User: How can a small helical binder fit a site that mixes charged arginines with exposed backbone and nonpolar side chains? The target is a DUF559 domain-containing protein from Caulobacteraceae.

Target: MENTSDTVRNRAKRLRRTMGLSERRLWRLLRANQLDGLHFRRQHPLGPFFLDFYCHAARLVVEVDGGAHSIPGRSEQDRKRDQWLDERGVSTLRLPDHLVENDINGALFEIRRAITTRLGTTEQP

Starting 80-residue minibinder: QDYYSEFYSEFERRFVIAHDEIQDHFDRRLEELSDEEEIEELEEDLDEFADLFREGYVQALDMDEETAERYLRRFRRYLQ

Modelled complex:
Amino acid sequence: MENTSDTVRNRAKRLRRTMGLSERRLWRLLRANQLDGLHFRRQHPLGPFFLDFYCHAARLVVEVDGGAHSIPGRSEQDRKRDQWLDERGVSTLRLPDHLVENDINGALFEIRRAITTRLGTTEQP
Amino acid sequence: QDYYSEFYSEFERRFVIAHDEIQDHFDRRLEELSDEEEIEELEEDLDEFADLFREGYVQALDMDEETAERYLRRFRRYLQ
Repeated sequence: MENTSDTVRNRAKRLRRTMGLSERRLWRLLRANQLDGLHFRRQHPLGPFFLDFYCHAARLVVEVDGGAHSIPGRSEQDRKRDQWLDERGVSTLRLPDHLVENDINGALFEIRRAITTRLGTTEQP
Repeated sequence: QDYYSEFYSEFERRFVIAHDEIQDHFDRRLEELSDEEEIEELEEDLDEFADLFREGYVQALDMDEETAERYLRRFRRYLQ
């Protein structure tokens, strides 16, 4: 009896995955409407998918691609997911992990550019 | 339009509405904090909620009402 309880608790603790370092650093800059007042949600459920960061106002998903490339069918899964989202008016911006890690301002620039495209307006200074 | 009805079944919708409320709640609390340790504690709680939510959400299409209500009660504890 005790072994079953310990095993379940250990699995739950192990499955309680925090975001990777790059994802957490990006989230700290997106949370609380810090990027141009836009609201991002983390680990957002949309249909059958969980999205790293989702901005509903721009219908934009931002994914940090950690580079785990050995998973069979990963590219096909991504294509099907992106197509499902596209059919529903949601765009996906994939940022490589090393961009977020090594050039966070470049990552924010890409996000801001994608948002501007989605909202259909560019305010001139 | 109602984006919840566009993307979610009836059971999924109840879960996602709760998810959005809880995320908004944490956003407001994080916005008020400047102490790094307090921020980290709140983010750990948010990570814990995210894991619990994922556990329930992937089962939502096959979930009975009693189990769904149990998950929703667990989610709502994070609104304290």

Advisor: It has to balance charge pairing, hydrogen bonding and packing against the cost of displacing water. All structures and binding changes here are computational predictions rather than observations.

User: The first design changes binder His19 to Arg, Gln23 to Glu and Phe75 to Leu. In helix 2, His19 rests on target Pro45 and Gln23 hydrogen-bonds to the target's Arg42 backbone; Phe75, in helix 4, has no steady contact.

Advisor: Predicted affinity falls, so the start remains the running best. Arg19 bonds to target backbone but sits near target Arg41, suggesting repulsion, while Glu23 loses the backbone bond.

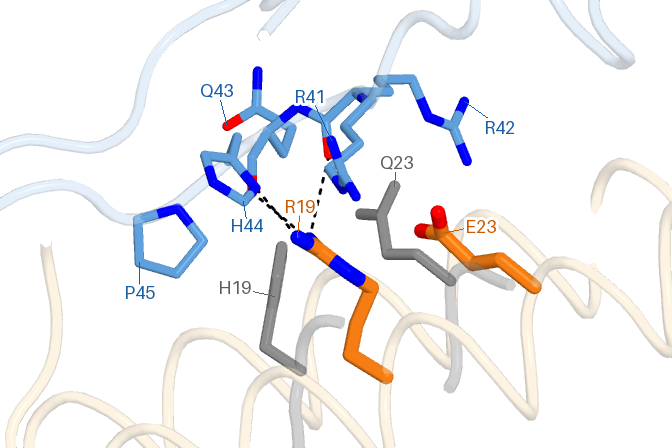
His19 to Arg and Gln23 to Glu near target Arg41, Arg42 and Pro45, with old side chains gray, new ones orange and target residues blue. Throughout, dashed lines are the polar contacts of just the one model drawn; the description keeps to bonds found in a majority of the models.

User: What about Leu30 to Phe, Glu40 to Leu and Phe75 to Leu? Leu30 lies against target Arg31, and Glu40, in helix 3, grazes target Arg28.

Advisor: This design is superior by the score and becomes the running best. Both contacts persist, and binder Asp27 gains packing and a backbone bond at target Ala32. A ring may suit arginine's flat charged group, but no substitution is isolated.

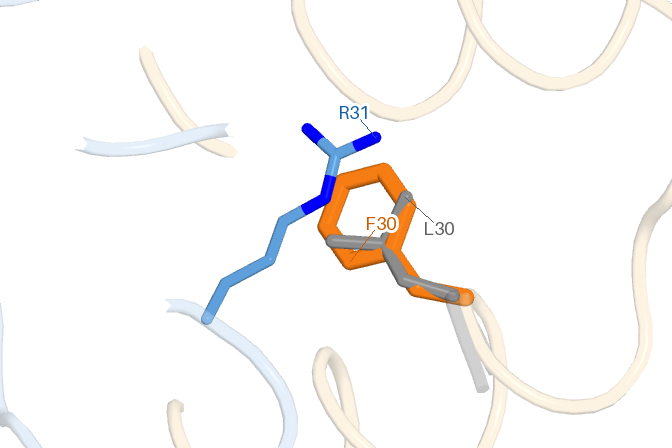
Leu30 to Phe beside target Arg31.

User: And Asp27 to Trp, Glu31 to Leu and Phe53 to Ser? The first two touch target Ala32; Phe53 covers target Pro45 and Phe50.

Advisor: Predicted affinity falls sharply. No reliable pose emerges, so contacts cannot explain the loss.

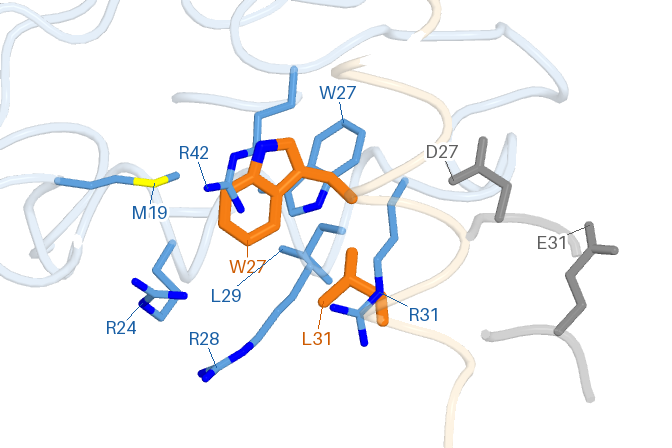
Asp27 to Trp and Glu31 to Leu, overlaid on the earlier pose near target Trp27, Arg28 and Arg31.

User: What does Gln23 to Arg do alone, given the glutamine's bond to the target's Arg42 backbone?

Advisor: The design is far inferior by the score. Arg23 packs against target Arg42, probably with charge repulsion, and binder Asp27 loses its hold on target Ala32.

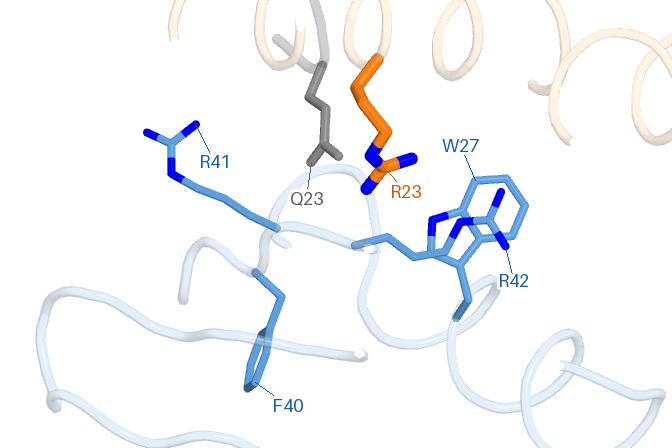
Gln23 to Arg near target Arg41 and Arg42.

User: How about Asp27 to Glu, Glu43 to Lys and Tyr57 to Phe? On the target, Asp27 contacts Ala32, Glu43 pairs with Arg28 and Arg31, and Tyr57 covers Pro45 and Phe50.

Advisor: Predicted affinity falls steeply, with no dependable pose. Reversing a charge beside two arginines is a plausible cause, though not isolated.

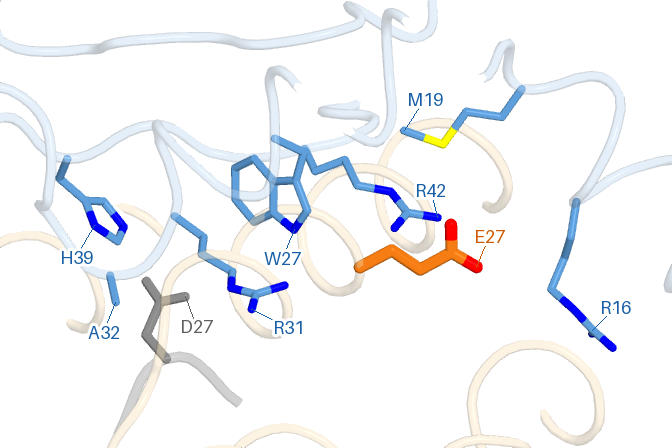
Asp27 to Glu, overlaid on the earlier pose near target Arg31, Ala32 and Arg42.

User: Consider Tyr8 to Val, Asp51 to Ile and Arg54 to Ile. Loop residue Tyr8 hydrogen-bonds to target His44 and Pro45, Asp51 brushes target Arg16, and Arg54 contacts target Gln43 and Phe50.

Advisor: By the score, this is far inferior. Val8 loses steady contact, Ile51 only skims the target, and Ile54 keeps target Phe50 but cannot bond to Gln43. The lost hydrogen bonds and ring packing probably matter.

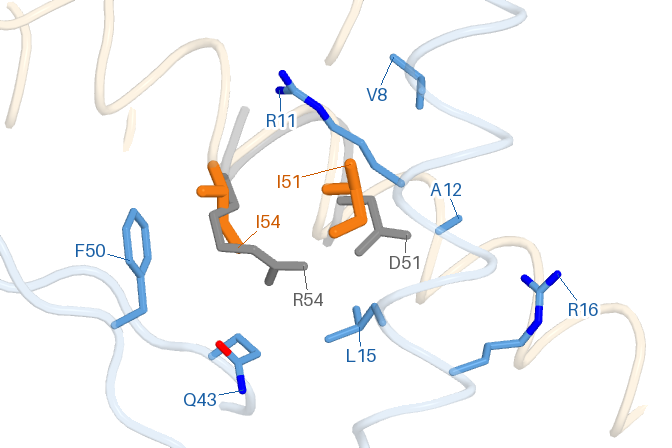
Arg54 to Ile and Asp51 to Ile near target Arg16, Gln43 and Phe50.

User: What of Phe7 to Gln, Glu43 to Asp and Asp47 to Lys? On the target, Phe7 touches Leu46, Arg88 and Val90, Glu43 pairs with Arg28 and Arg31, and Asp47 with Arg24 and Arg42.

Advisor: Predicted affinity falls greatly, and the pose is uncertain. Lysine facing arginines may be repelled, but the other substitutions could contribute.

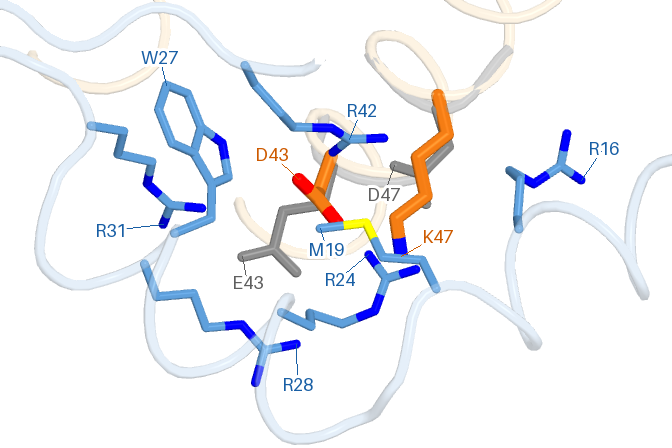
Asp47 to Lys and Glu43 to Asp, overlaid on the earlier pose near target Arg24, Arg28, Arg31 and Arg42.

User: And His19 to Tyr, Ser34 to Glu and Ala50 to Leu? His19 rests on target Pro45, loop residue Ser34 lacks steady contact, and Ala50 just reaches target Arg42.

Advisor: Predicted affinity rises, giving a new running best. Tyr19 lies along target Arg41 through Pro45 with backbone hydrogen bonds, Leu50 meets target Arg42 and Gln43, and Glu34 stays free. Together, the larger side chains probably cover this strand better.

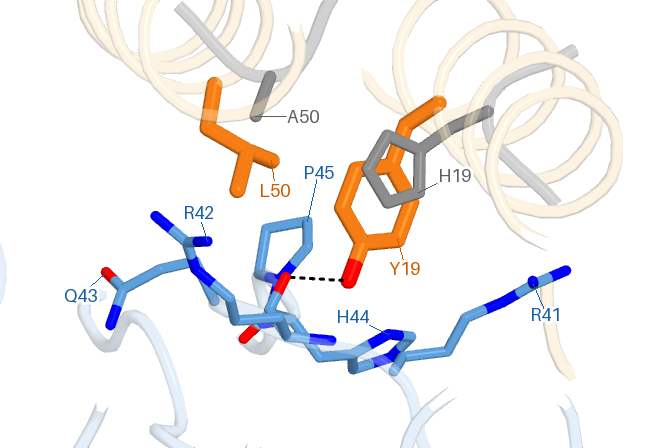
His19 to Tyr and Ala50 to Leu along target Arg41 through Pro45.

User: What about Phe53 to Gly? This helix 3 ring now touches only target Pro45.

Advisor: The design is superior by the score and is carried forward. Gly53 makes no steady contact, but binder Tyr57 gains a bond to the target's Gly47 backbone, and binder Tyr19 trades some contacts for one to the Gln43 backbone. Glycine usually destabilizes helices, yet removing bulk may let these neighbors settle.

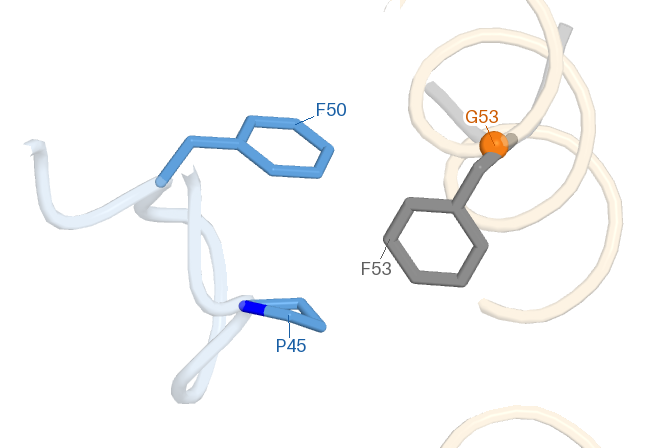
Phe53 to Gly near target Pro45 and Phe50.

User: How do Gln23 to Met, Phe30 to Tyr and Tyr57 to Phe fare? On the target, Gln23 bonds to Arg42, Phe30 meets Arg31, and Tyr57 bonds to Gly47.

Advisor: Predicted affinity falls sharply. The pose shifts and Tyr30 leaves target Arg31. Met23 and Phe57 still pack but lack their backbone bonds, which may share the blame.

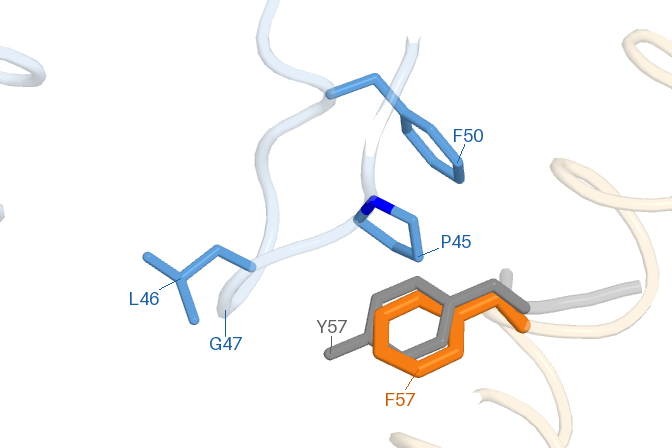
Tyr57 to Phe near target Pro45, Gly47 and Phe50.

User: And Tyr19 to Trp? The tyrosine rests on target Pro45 and bonds to the Gln43 backbone.

Advisor: It is inferior by the score. Trp19 reaches target Pro45 and Phe50 but loses the bond, and extra ring surface apparently fails to compensate.

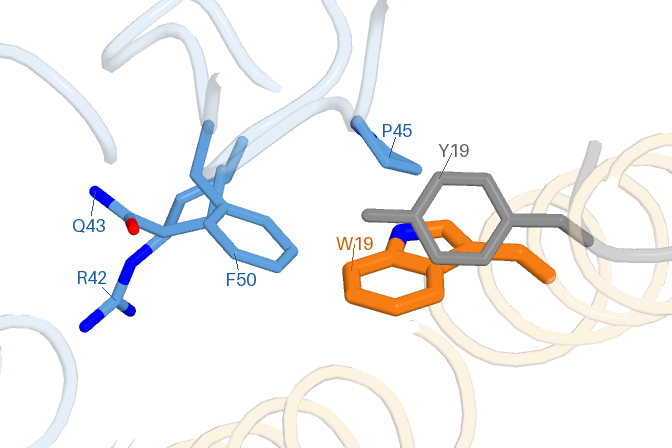
Tyr19 to Trp near target Gln43, Pro45 and Phe50.

User: Consider Glu44 to His, Leu46 to Ile and Val58 to Ile in binder helix 3. Glu44 grazes target Arg17, Leu46 meets target Trp27, and Val58 lacks steady contact.

Advisor: Predicted affinity falls. Ile58 gains target Leu15, but binder His44 has no steady partner and Ile46 leaves target Trp27. That lost packing may contribute, as may binder Asp24 losing its salt bridge to target Arg41.

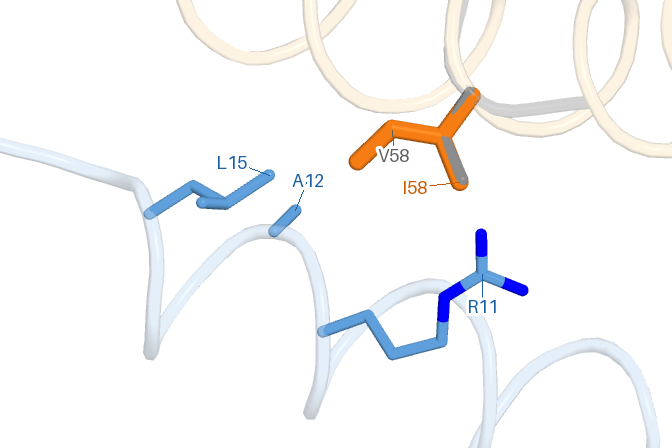
Val58 to Ile near target Leu15, with the old binder overlaid on the new pose.

User: What about Tyr3 to Asp, Phe7 to Arg and Leu40 to Phe? In helix 1, Tyr3 touches target His44, Tyr54 and His56, and Phe7 touches target Leu46; Leu40 skims target Arg28.

Advisor: The result is inferior by the score. The pose shifts and Phe40 meets target Arg17 and Arg24, but Asp3 and Arg7 disengage and binder Tyr8 loses contacts. Losing that aromatic patch likely outweighs the gain.

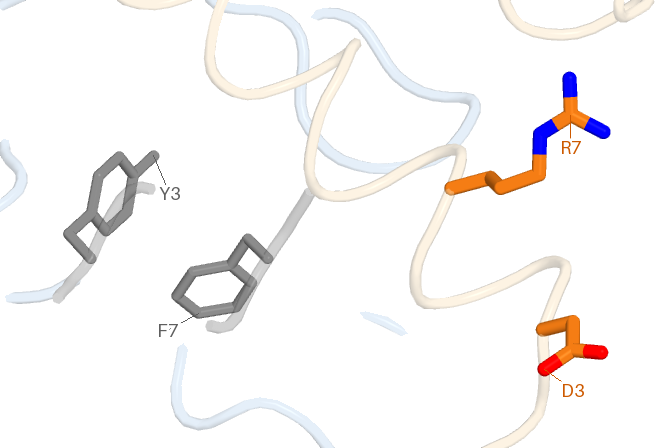
Tyr3 to Asp and Phe7 to Arg, with the old binder overlaid on the new pose and no target residue close enough to draw.

User: And Glu12 to Val, Ala18 to Leu and Asp62 to Asn, where none steadily touches the target?

Advisor: Predicted affinity is essentially unchanged, and the running best stands. The replacements also lack steady contacts, which probably explains it.

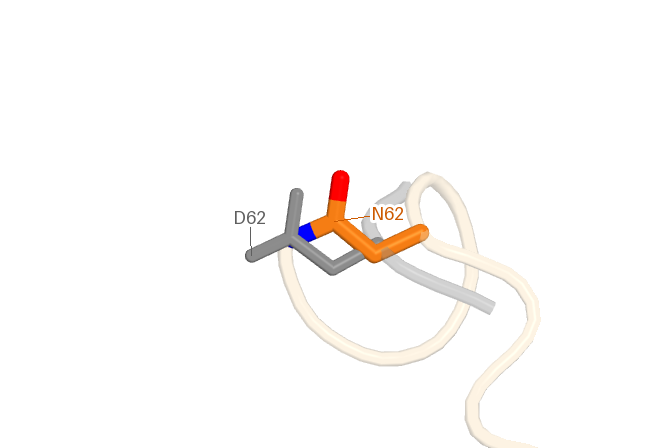
Asp62 to Asn, with no target residue close enough to draw.

User: What does Phe30 to Tyr do alone, at the contact with target Arg31?

Advisor: Predicted affinity falls. Tyr30 keeps that packing, so local contacts offer no clear explanation; elsewhere, binder Arg54 approaches the like-charged target Arg16.

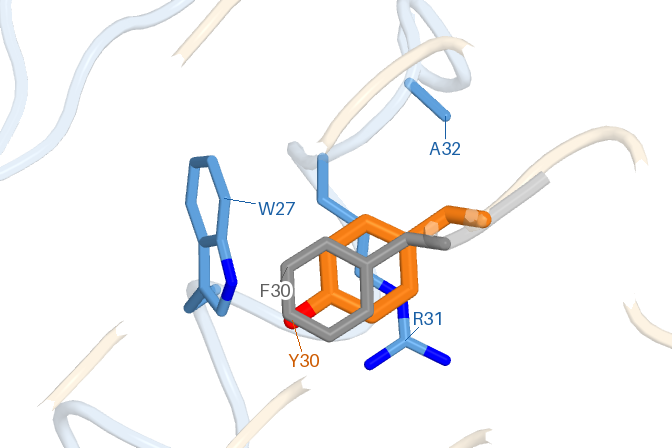
Phe30 to Tyr near target Trp27, Arg31 and Ala32.

User: How about Asp20 to Trp? The aspartate forms a salt bridge with target Arg41.

Advisor: By the score, it is inferior. Trp20 packs against target Arg41 and His44 and bonds to the latter, but the charge pair seems more valuable.

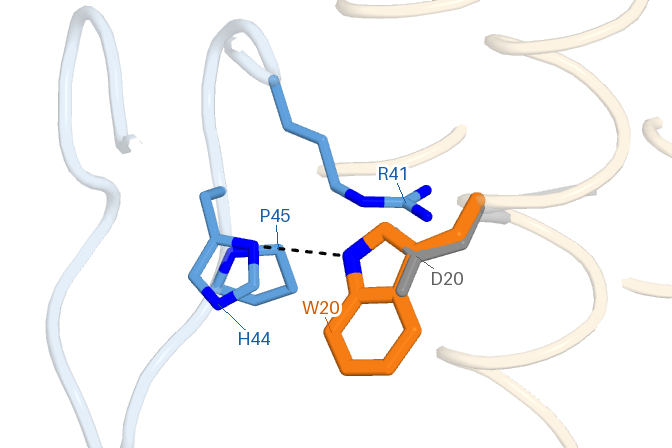
Asp20 to Trp near target Arg41 and His44, with the old binder overlaid on the new pose.

User: And Tyr57 to Ile? The tyrosine covers target Pro45 and Phe50 and bonds to the Gly47 backbone.

Advisor: Predicted affinity falls. Ile57 keeps both packing partners but loses the bond, suggesting that the hydroxyl matters, although contacts around binder Tyr3 and Tyr8 also rearrange.

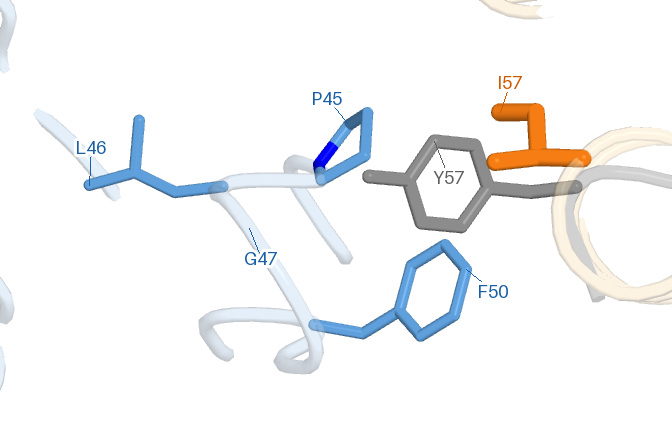
Tyr57 to Ile near target Pro45, Gly47 and Phe50.

User: Which design is best overall?

Advisor: The one combining Leu30 to Phe, Glu40 to Leu, Phe75 to Leu, His19 to Tyr, Ser34 to Glu, Ala50 to Leu and Phe53 to Gly. It is far superior to the start by the score, with a confidently predicted interface.

Its sequence: QDYYSEFYSEFERRFVIAYDEIQDHFDRRFEELEDEEEILELEEDLDEFLDLGREGYVQALDMDEETAERYLRRLRRYLQ

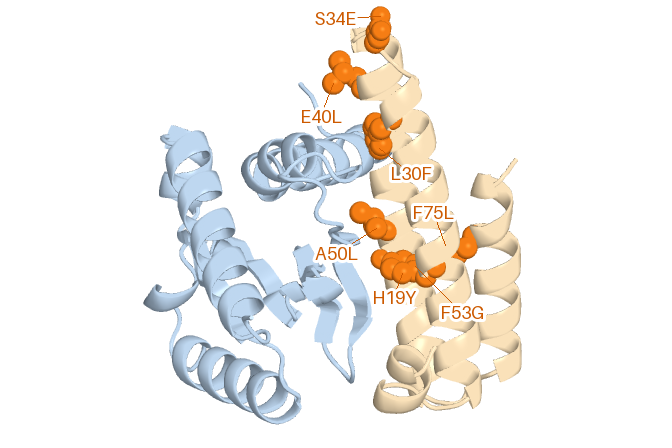
The final complex, with the target pale blue, the binder pale orange and side chains differing from the start as orange spheres.

User: What does this target want from a binder?

Advisor: The predictions favor acids facing its arginines: binder Asp20 and Asp24 at Arg41, Glu43 at Arg28 and Arg31, and Asp47 at Arg24. They favor hydrogen bonds to target backbone from Tyr8, Tyr19, Gln23, Asp27 and Tyr57, with those tyrosines gathered around target Pro45. Binder Tyr3, Phe7, Phe30, Leu46 and Leu50 supply aromatic and nonpolar packing, and glycine is preferred to phenylalanine at 53 once Tyr19 and Leu50 are present.

They disfavor new positive charges near the arginines, stripping the binder's N-terminal aromatics, tyrosine at 30, and trading a hydrogen bond or salt bridge for bulk. The evidence is clearest at binder positions 19, 20, 23, 30, 53 and 57, where substitutions are made singly.